A nanobody against an ArnR1-like winged helix-turn-helix protein

The surface covered by the binder was a patch of helices and adjoining loops, where charged and nonpolar side chains lay beside stretches of exposed backbone. It belonged to an ArnR1-like winged helix-turn-helix domain-containing protein from the TACK group of archaea.

Target sequence: MPVLRTLLGAHFRILKRLEKAGEDGVVASELIPSREARELVLGMLSSDGLIKRRKKFRGERVFITKKGLILLKSMGEEIVS

Starting nanobody sequence: EVQLVESGGGVVQPGGSLRLSCAASGFIISLADTYWYRQAAGIERELIASIDPFGEELYVKSVKGRFTISRDNSENTMYLQMNSLRAEDTGLYYCAKSKYDASAGVFFPGVADLYWGQGTLVTVSS

Folding the sequences together gives this model.
């Protein structure tokens, strides 16, 4: 299946929020409060190279990668309101 | 007001199947982040499946390949098809809806930030 169609749901909306946050990133627990879901979803996105996870003593922050930004741009061109 | 009503629970033998329904009112189910949870006696509710407005499904490992989430937008209803049921699937099954707007950028909220149904009991025993 096309990558674009696979990422139209929650994955797309997660990447859009991370794009908006830019270099600041987003606290992982604020993005996905459920711990089990957080590990599943962020693990998938990280494995695909779409995000980076930076673990610190006081918590984890998540950042979109260049690959993730390129994917968002291609999806935005496909998704016209 | 947001309401969720589960139905379809019952007693089934191991290896059997059940289909649960979650009838929604007060919101359009196809425009919401919605979830199935279950709770066995003496433990906390656990997420088992979800579906989002774009139809993206998520399943935890213990049910993936056996359970299928779906919805019927004309009935404003979400379903959980449960196949190959095991004794450890016994529990109270809840559907839930995020209290966050879809645009809020918060995914898979904690239990306090979900609207809940009353639950439907599934018992898997011989």
């Amino acid at each position: 299946m096309p990558v674009l169609r696979t990422l139209l749901g929650a994955h797309f909306r997660i990447l859009k929020r991370l794009e908006k946050a830019g270099e600041d990133g987003v606290v992982a627990s604020e993005l996905i409060p459920s711990r089990e879901a957080r590990e599943l979803v962020l693990g998938m996105l990280s494995s695909d190279g779409l995000i980076k996870r930076r673990k610190k003593f006081r918590g984890e922050r998540v950042f979109i990668t260049k690959k993730g930004l390129i994917l968002l741009k291609s999806m935005g061109e496909e998704i016209v309101s | 007001e947001v309401q969720l009503v589960e139905s379809g629970g019952g007693v089934v033998q191991p290896g059997g199947s059940l289909r649960l329904s979650c009838a929604a009112s007060g919101f359009i189910i196809s425009l919401a982040d919605t979830y199935w949870y279950r709770q066995a006696a003496g433990i906390e509710r656990e997420l088992i499946a979800s579906i989002d407005p774009f139809g993206e499904e998520l399943y935890v490992k213990s049910v993936k390949g056996r359970f299928t989430i779906s919805r019927d937008n004309s009935e404003n209803t979400m379903y959980l098809q449960m196949n190959s049921l095991r004794a450890e699937d016994t529990g109270l099954y809840y559907c839930a809806k995020s209290k966050y707007d879809a645009s809020a950028g918060v995914f898979f909220p904690g239990v306090a930030d979900l609207y809940w149904g009353q639950g439907t009991l599934v018992t898997v025993s011989s």

The structures were generated by a model and the binding effects predicted by scoring them, so neither was measured. Residues are numbered sequentially along each chain, without an antibody numbering scheme.

The nanobody initially used all three of its binding loops, CDR1, CDR2 and CDR3. Its Asp33 and Asp52 formed salt bridges with target Arg13, while its residues 106 to 108 lay along the target segment from Leu31 to Ser34. Each mutant was made from the best design so far, called the working design, and compared with it.

The first mutant carried Gly110→Val in CDR3, where the glycine had only grazed target Pro33. The prediction was a far worse binder. The model could not place the mutant reliably on the target, and the edit was dropped. Since the glycine offered so little contact, its value may have lain in its small size or in the backbone shapes it allowed.

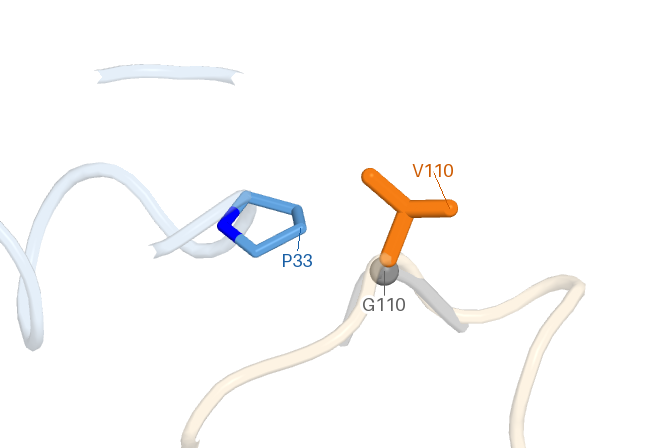
Gly110→Val overlaid on the earlier pose near target Pro33, with the old residue in gray, the new in orange and the target's residues in blue. The close-ups each come from a single predicted structure, whose polar contacts are dashed; the discussion ignores those that don't recur across predictions.

Phe54→Leu changed a CDR2 residue whose ring had rested against target Gly9. When it was scored, the verdict was a large predicted gain. The leucine packed against target Phe12 and Arg13 instead. A smaller, more pliable nonpolar side chain probably fitted this spot better than the flat ring, letting the loop settle beside the arginine. This mutant became the working design.

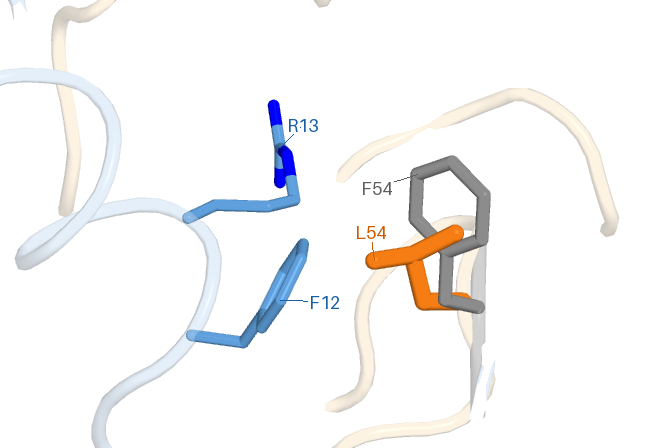
Phe54→Leu with target Phe12 and Arg13, the old binder overlaid on the new pose.

Gly105→Trp replaced a CDR3 glycine in faint contact with target Arg17 and Leu31. After this edit, the binder was expected to show a loss in affinity relative to the working design. The tryptophan lay against target Arg13, Lys16 and Arg17, and binder Leu58 gained contact with target His11. Aromatic rings can pair well with positively charged side chains, so the contacts alone did not explain the loss, although the bulky ring may have disturbed the arginines. Glycine was retained.

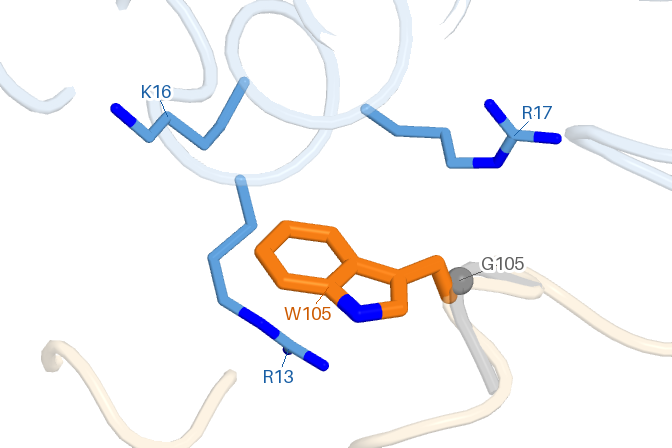
Gly105→Trp beside target Arg13, Lys16 and Arg17.

Glu56→Leu and Phe108→Trp were made together. In CDR2, Glu56 had touched target Leu8, Gly9 and Phe12 and hydrogen-bonded to the Phe12 backbone. In CDR3, Phe108 had nestled against target Ile32, Ala37 and Val41, with a main-chain hydrogen bond to Ser34. The modelled interaction lost strength against the working design, and neither edit was kept. Trp108 preserved the ring's contacts, while Leu56 touched target Gly9 and Ala10 without a hydrogen bond. Binder Asp52 and Leu58 gained packing against target Arg13 and Val41, respectively. Either the missing bond or the larger ring could have outweighed those additions.

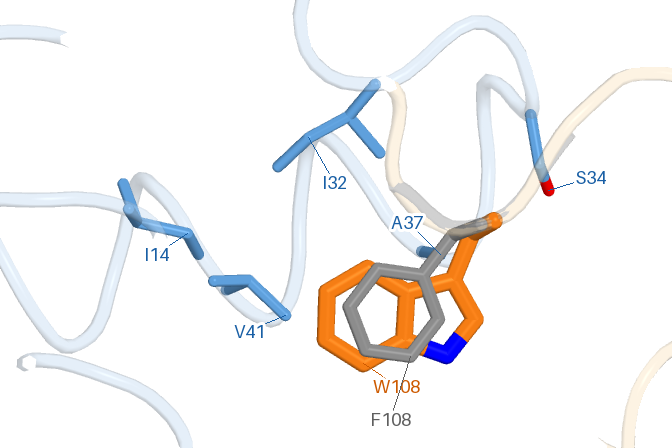
Phe108→Trp among target Ile14, Ile32, Ser34, Ala37 and Val41.

Asp33→Asn altered the CDR1 residue that formed a salt bridge with target Arg13. Scoring placed its predicted binding far below that of the working design. No dependable bound arrangement emerged, and the aspartate stayed. Asparagine has nearly the same shape as aspartate but no charge, which suggested that the charge pairing itself mattered.

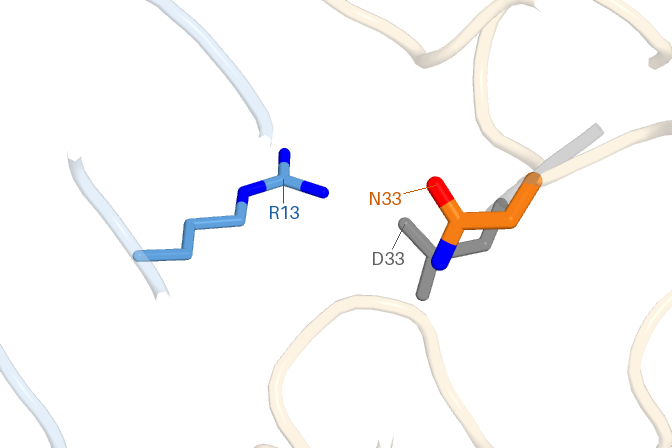
Binder Asp33→Asn beside target Arg13.

The next mutant combined Leu58→Phe with Phe108→Tyr. Leu58, in CDR2, had only brushed target Leu40, Val41 and Met44, while Phe108 sat against target Ile32, Ala37 and Val41. The prediction was a better binder. Phe58 packed against target His11, Val41 and Met44. Tyr108 kept the old ring's contacts and the main-chain bond to target Ser34, and added both packing and a hydrogen bond with target His11. Fuller coverage of the nonpolar patch and the new polar bond could each have helped, but this mutant could not separate them. Both edits joined Leu54 in the working design.

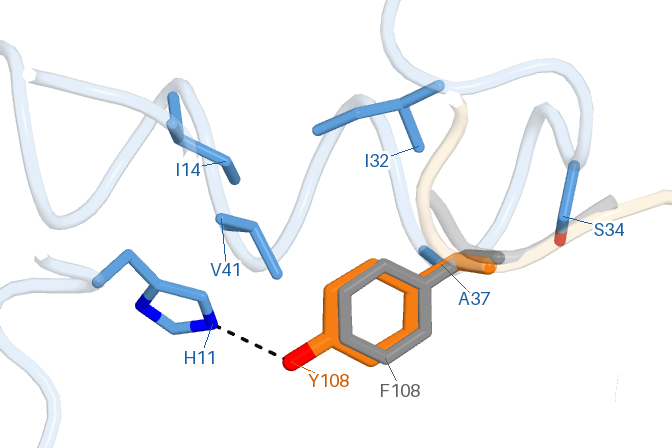
Phe108→Tyr among target His11, Ile14, Ile32, Ser34, Ala37 and Val41.

Asp52→Lys in CDR2 was paired with Phe107→Ser in CDR3. The aspartate had lain against target Arg13 in a salt bridge, and the phenylalanine had contacted target Arg13, Ile14 and Leu31, bonding to Leu31 through the backbone. The computed verdict was a heavy loss. The mutant had no convincing placement and was set aside. Lysine would bring a positive charge up to the arginine, and serine would remove a broad nonpolar contact, so either might have been enough.

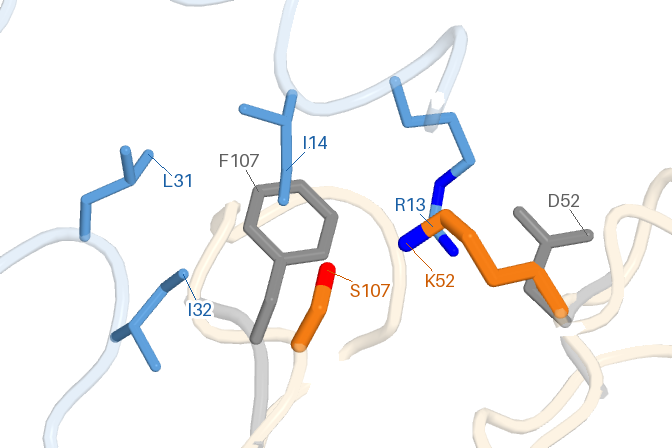
Asp52→Lys and Phe107→Ser overlaid on the earlier pose, with target Arg13, Ile14, Leu31 and Ile32.

Tyr108→Leu exchanged the residue that hydrogen-bonded to target His11 and covered target Ile32, Ala37 and Val41. With this edit, the binder was expected to have far less affinity than the working design. Its position on the target became uncertain, and tyrosine was kept. Nonpolar character alone seemed insufficient here, perhaps because leucine lacks the ring's reach and flat face as well as its hydroxyl.

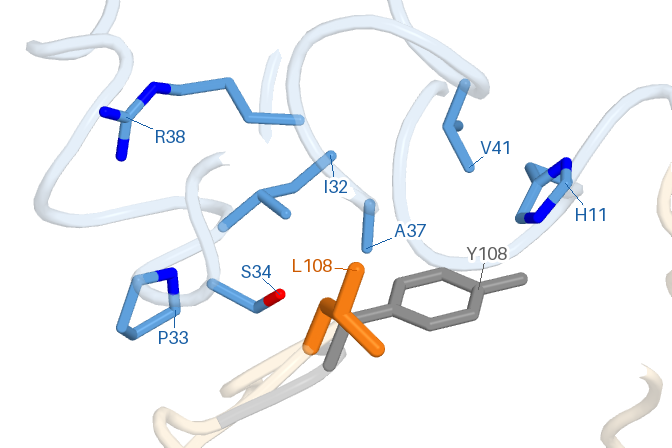
Tyr108→Leu overlaid on the earlier pose, with target residues including His11, Ile32, Ala37 and Val41.

Gly110→Ile returned to the CDR3 glycine, which now lightly touched target Pro33 and Ser34. The predicted interaction was much weaker than that of the working design. No trustworthy complex was obtained, and the edit was discarded. Isoleucine, like valine, branches close to the backbone and may have crowded or reshaped the loop.

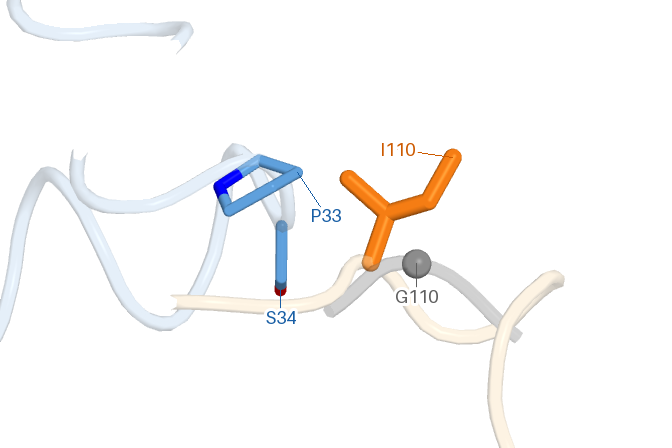
Gly110→Ile overlaid on the earlier pose near target Pro33 and Ser34.

Tyr108→Phe removed only the hydroxyl that had bonded to target His11, leaving binder Phe58 in place. Scoring put the mutant below the working design in predicted binding. The ring still met target Ile32, Ala37 and Val41, and the main-chain bond to Ser34 survived, but this residue no longer engaged target His11. A new contact between binder Phe58 and target Leu40 did not compensate. This reversal isolated a benefit of the tyrosine, most likely its hydrogen bond, and Tyr108 stayed.

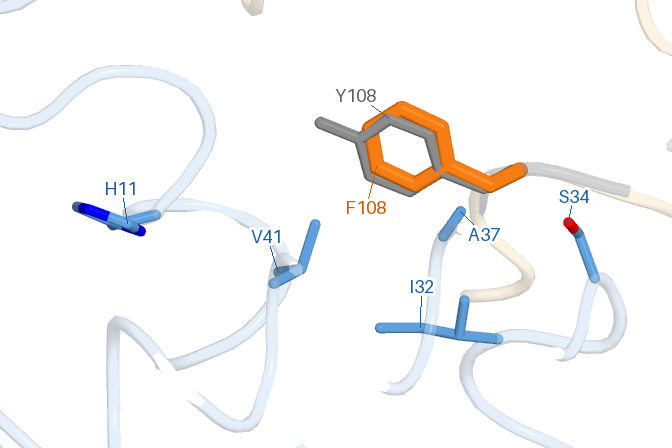
Tyr108→Phe among target His11, Ile32, Ser34, Ala37 and Val41.

Tyr108→Thr and Pro109→Trp changed neighbours in CDR3. The tyrosine had linked target His11 with the nonpolar patch around Ala37, whereas the proline had only skimmed target Pro33 and Ser34. The pair gave a far worse predicted binder. The model found no reliable fit, and both edits were dropped. Loss of the aromatic ring was a plausible cause, though exchanging a rigid proline for a bulky tryptophan could also have distorted the loop.

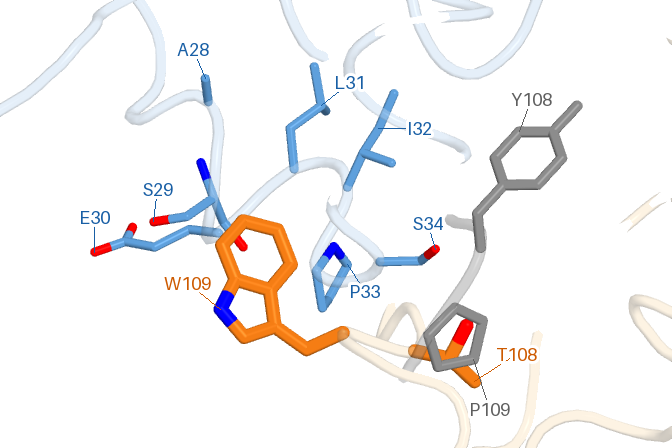
Tyr108→Thr and Pro109→Trp overlaid on the earlier pose, along target residues Ala28 to Ser34.

Glu56→Tyr came with Phe107→Leu. By this stage Glu56 lay against target His11 and hydrogen-bonded to the backbone of Ala10, His11 and Phe12, while Phe107 still rested on target Arg13, Ile14 and Leu31. Once the pair was scored, the verdict was a large predicted loss. The binding geometry was left unresolved, and neither edit was adopted. Tyrosine probably could not mimic a carboxylate gathering backbone amide groups, and leucine may have underfilled the space left by the ring, but their shares of the loss were unknown.

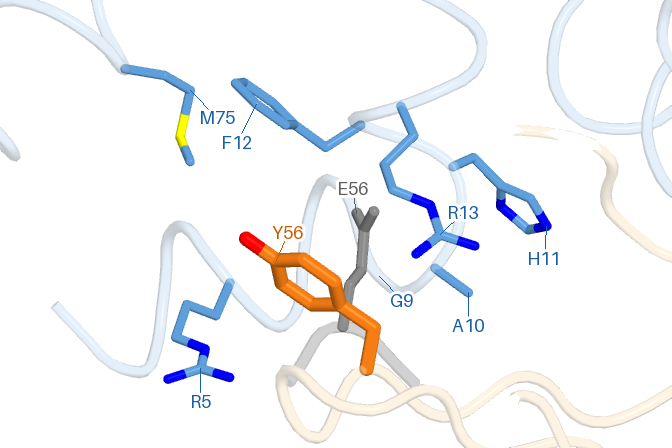
Glu56→Tyr with target Arg5, Gly9 to Arg13, and Met75.

Asp33→Gln and Gly105→Leu altered two binder residues that met arginines, the aspartate through its salt bridge to target Arg13 and the glycine through a backbone hydrogen bond to target Arg17. After these edits, affinity was expected to fall far short of the working design's. The mutant could not be positioned with confidence and was not retained. The missing charge was a likely cause, given the earlier asparagine result, although this mutant alone could not exclude the leucine.

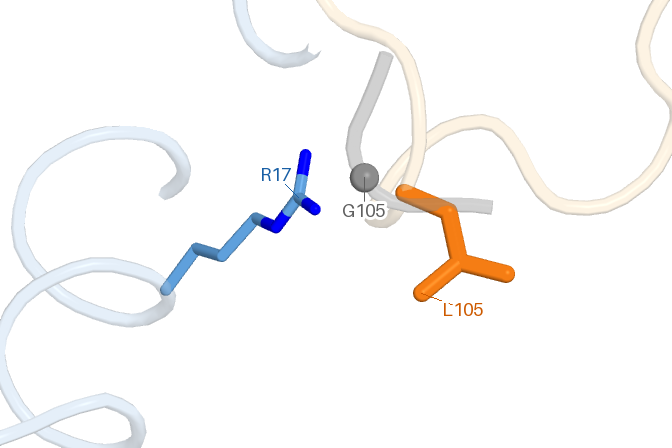
Gly105→Leu overlaid on the earlier pose beside target Arg17.

Gly110→Pro placed a small ring where the glycine had made glancing contact with target Pro33 and Ser34. The modelled interaction lost strength against the working design, though less severely than with valine or isoleucine. The new proline packed against target Pro33. That contact apparently did not repay the cost of adding bulk or restricting the backbone, and glycine remained.

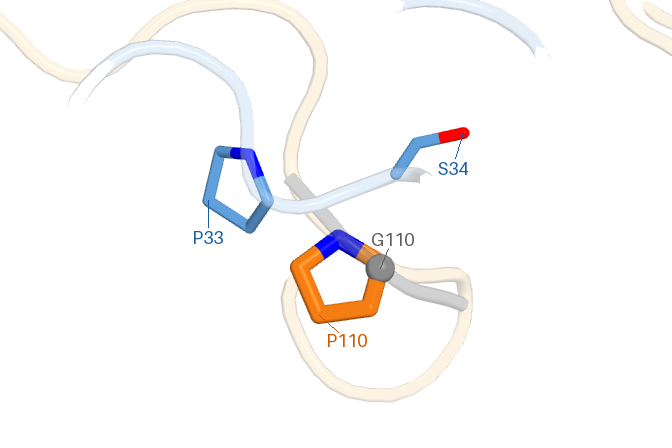
Gly110→Pro beside target Pro33 and Ser34.

Gly105→Leu was then made alone, at the glycine whose backbone bonded to target Arg17. Scoring placed it about level with the working design in predicted binding. The leucine preserved that bond and added packing against target Arg13 and Arg17, but the extra contact brought no clear benefit and the edit was not carried forward. The position seemed to accept a medium side chain more readily than tryptophan. This tolerance also pointed to Asp33→Gln as the main source of the loss when the two were combined.

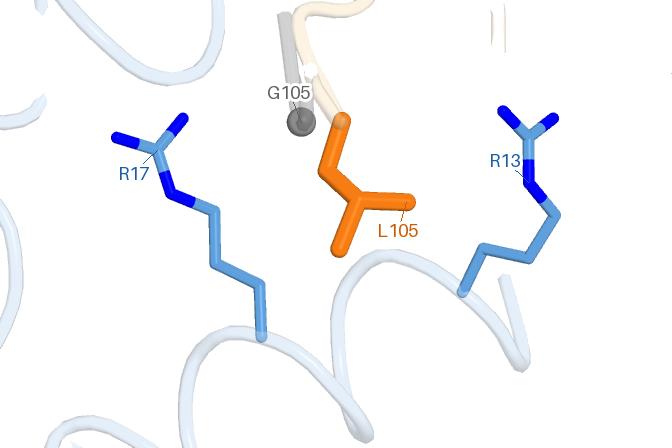
Gly105→Leu beside target Arg13 and Arg17.

Asp33→Ile put a nonpolar side chain in place of the CDR1 salt-bridge partner of target Arg13. The prediction was a much poorer binder. No well-defined complex resulted, and aspartate was kept. Asparagine, glutamine and isoleucine differ in size and polarity, so their shared lack of negative charge was the simplest explanation.

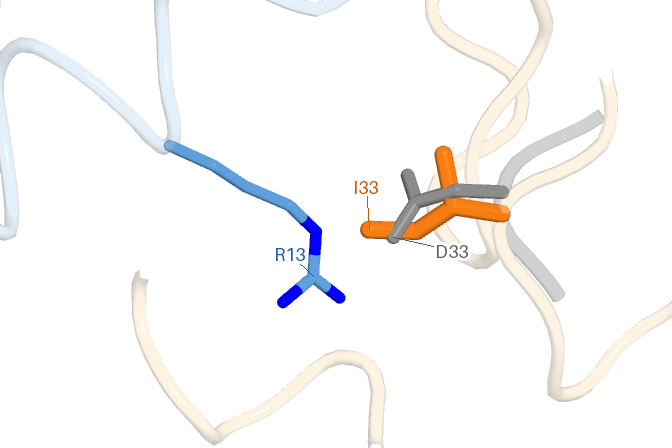
Binder Asp33→Ile beside target Arg13.

Glu57→Asp and Phe58→Ser shortened adjacent CDR2 side chains. The glutamate had formed a salt bridge with target Arg5, and the phenylalanine had covered target His11, Val41 and Met44. The computed verdict was a large loss, and both edits were rejected. Asp57 made no consistent contact with the target, and Ser58 only just reached target His11. Aspartate kept the charge but apparently lacked the reach, while serine left the nonpolar patch uncovered. Either or both could have caused the decline.

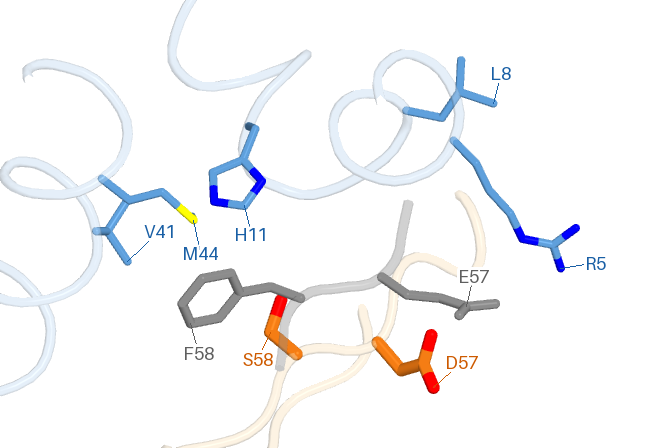
Glu57→Asp and Phe58→Ser with target Arg5, Leu8, His11, Val41 and Met44.

The best design overall carried Phe54→Leu, Leu58→Phe and Phe108→Tyr. It was predicted to bind far better than the starting nanobody, and its interface was modelled with confidence, although framework Glu46 lay near the like charge of target Glu36.

Final nanobody sequence: EVQLVESGGGVVQPGGSLRLSCAASGFIISLADTYWYRQAAGIERELIASIDPLGEEFYVKSVKGRFTISRDNSENTMYLQMNSLRAEDTGLYYCAKSKYDASAGVFYPGVADLYWGQGTLVTVSS

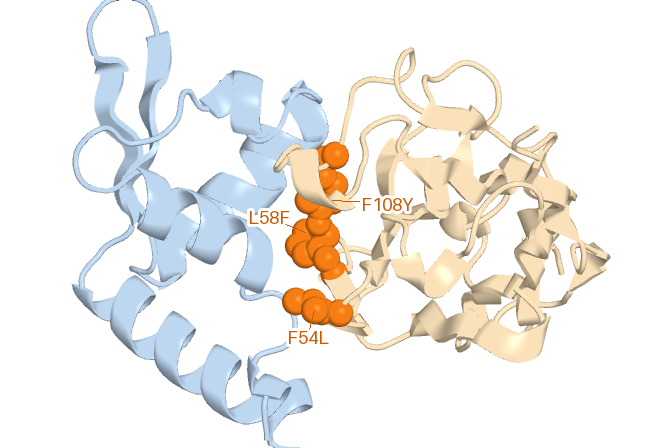
The whole final complex, with the target in pale blue, the binder in pale orange and the side chains that differ from the start as orange spheres.

Taken together, the predictions favored a binder that surrounded target Arg13 with negative charge and nonpolar packing. Aspartate at binder position 33 had the clearest support, and leucine was strongly preferred to phenylalanine at 54. Binder Asp52 and Phe107 completed this site, though they were changed only in double mutants. Across target His11 and the nonpolar surface of Ile32, Ala37, Val41 and Met44, the predictions favored aromatic residues: tyrosine at binder position 108, with its hydroxyl bonded to the histidine, and, less certainly, phenylalanine at 58. Glutamates at 56 and 57 appeared to suit the target's exposed loop backbone and Arg5, respectively, again on the evidence of paired edits.

The predictions argued against removing the charge at binder position 33, losing the ring or hydroxyl at 108, shortening 57 and 58 together, or putting a branched or rigid residue in place of Gly110. At 105, leucine was tolerated but tryptophan was disfavored. Added contact at 105 or 110 never improved predicted binding, so glycine remained a suitable choice at both.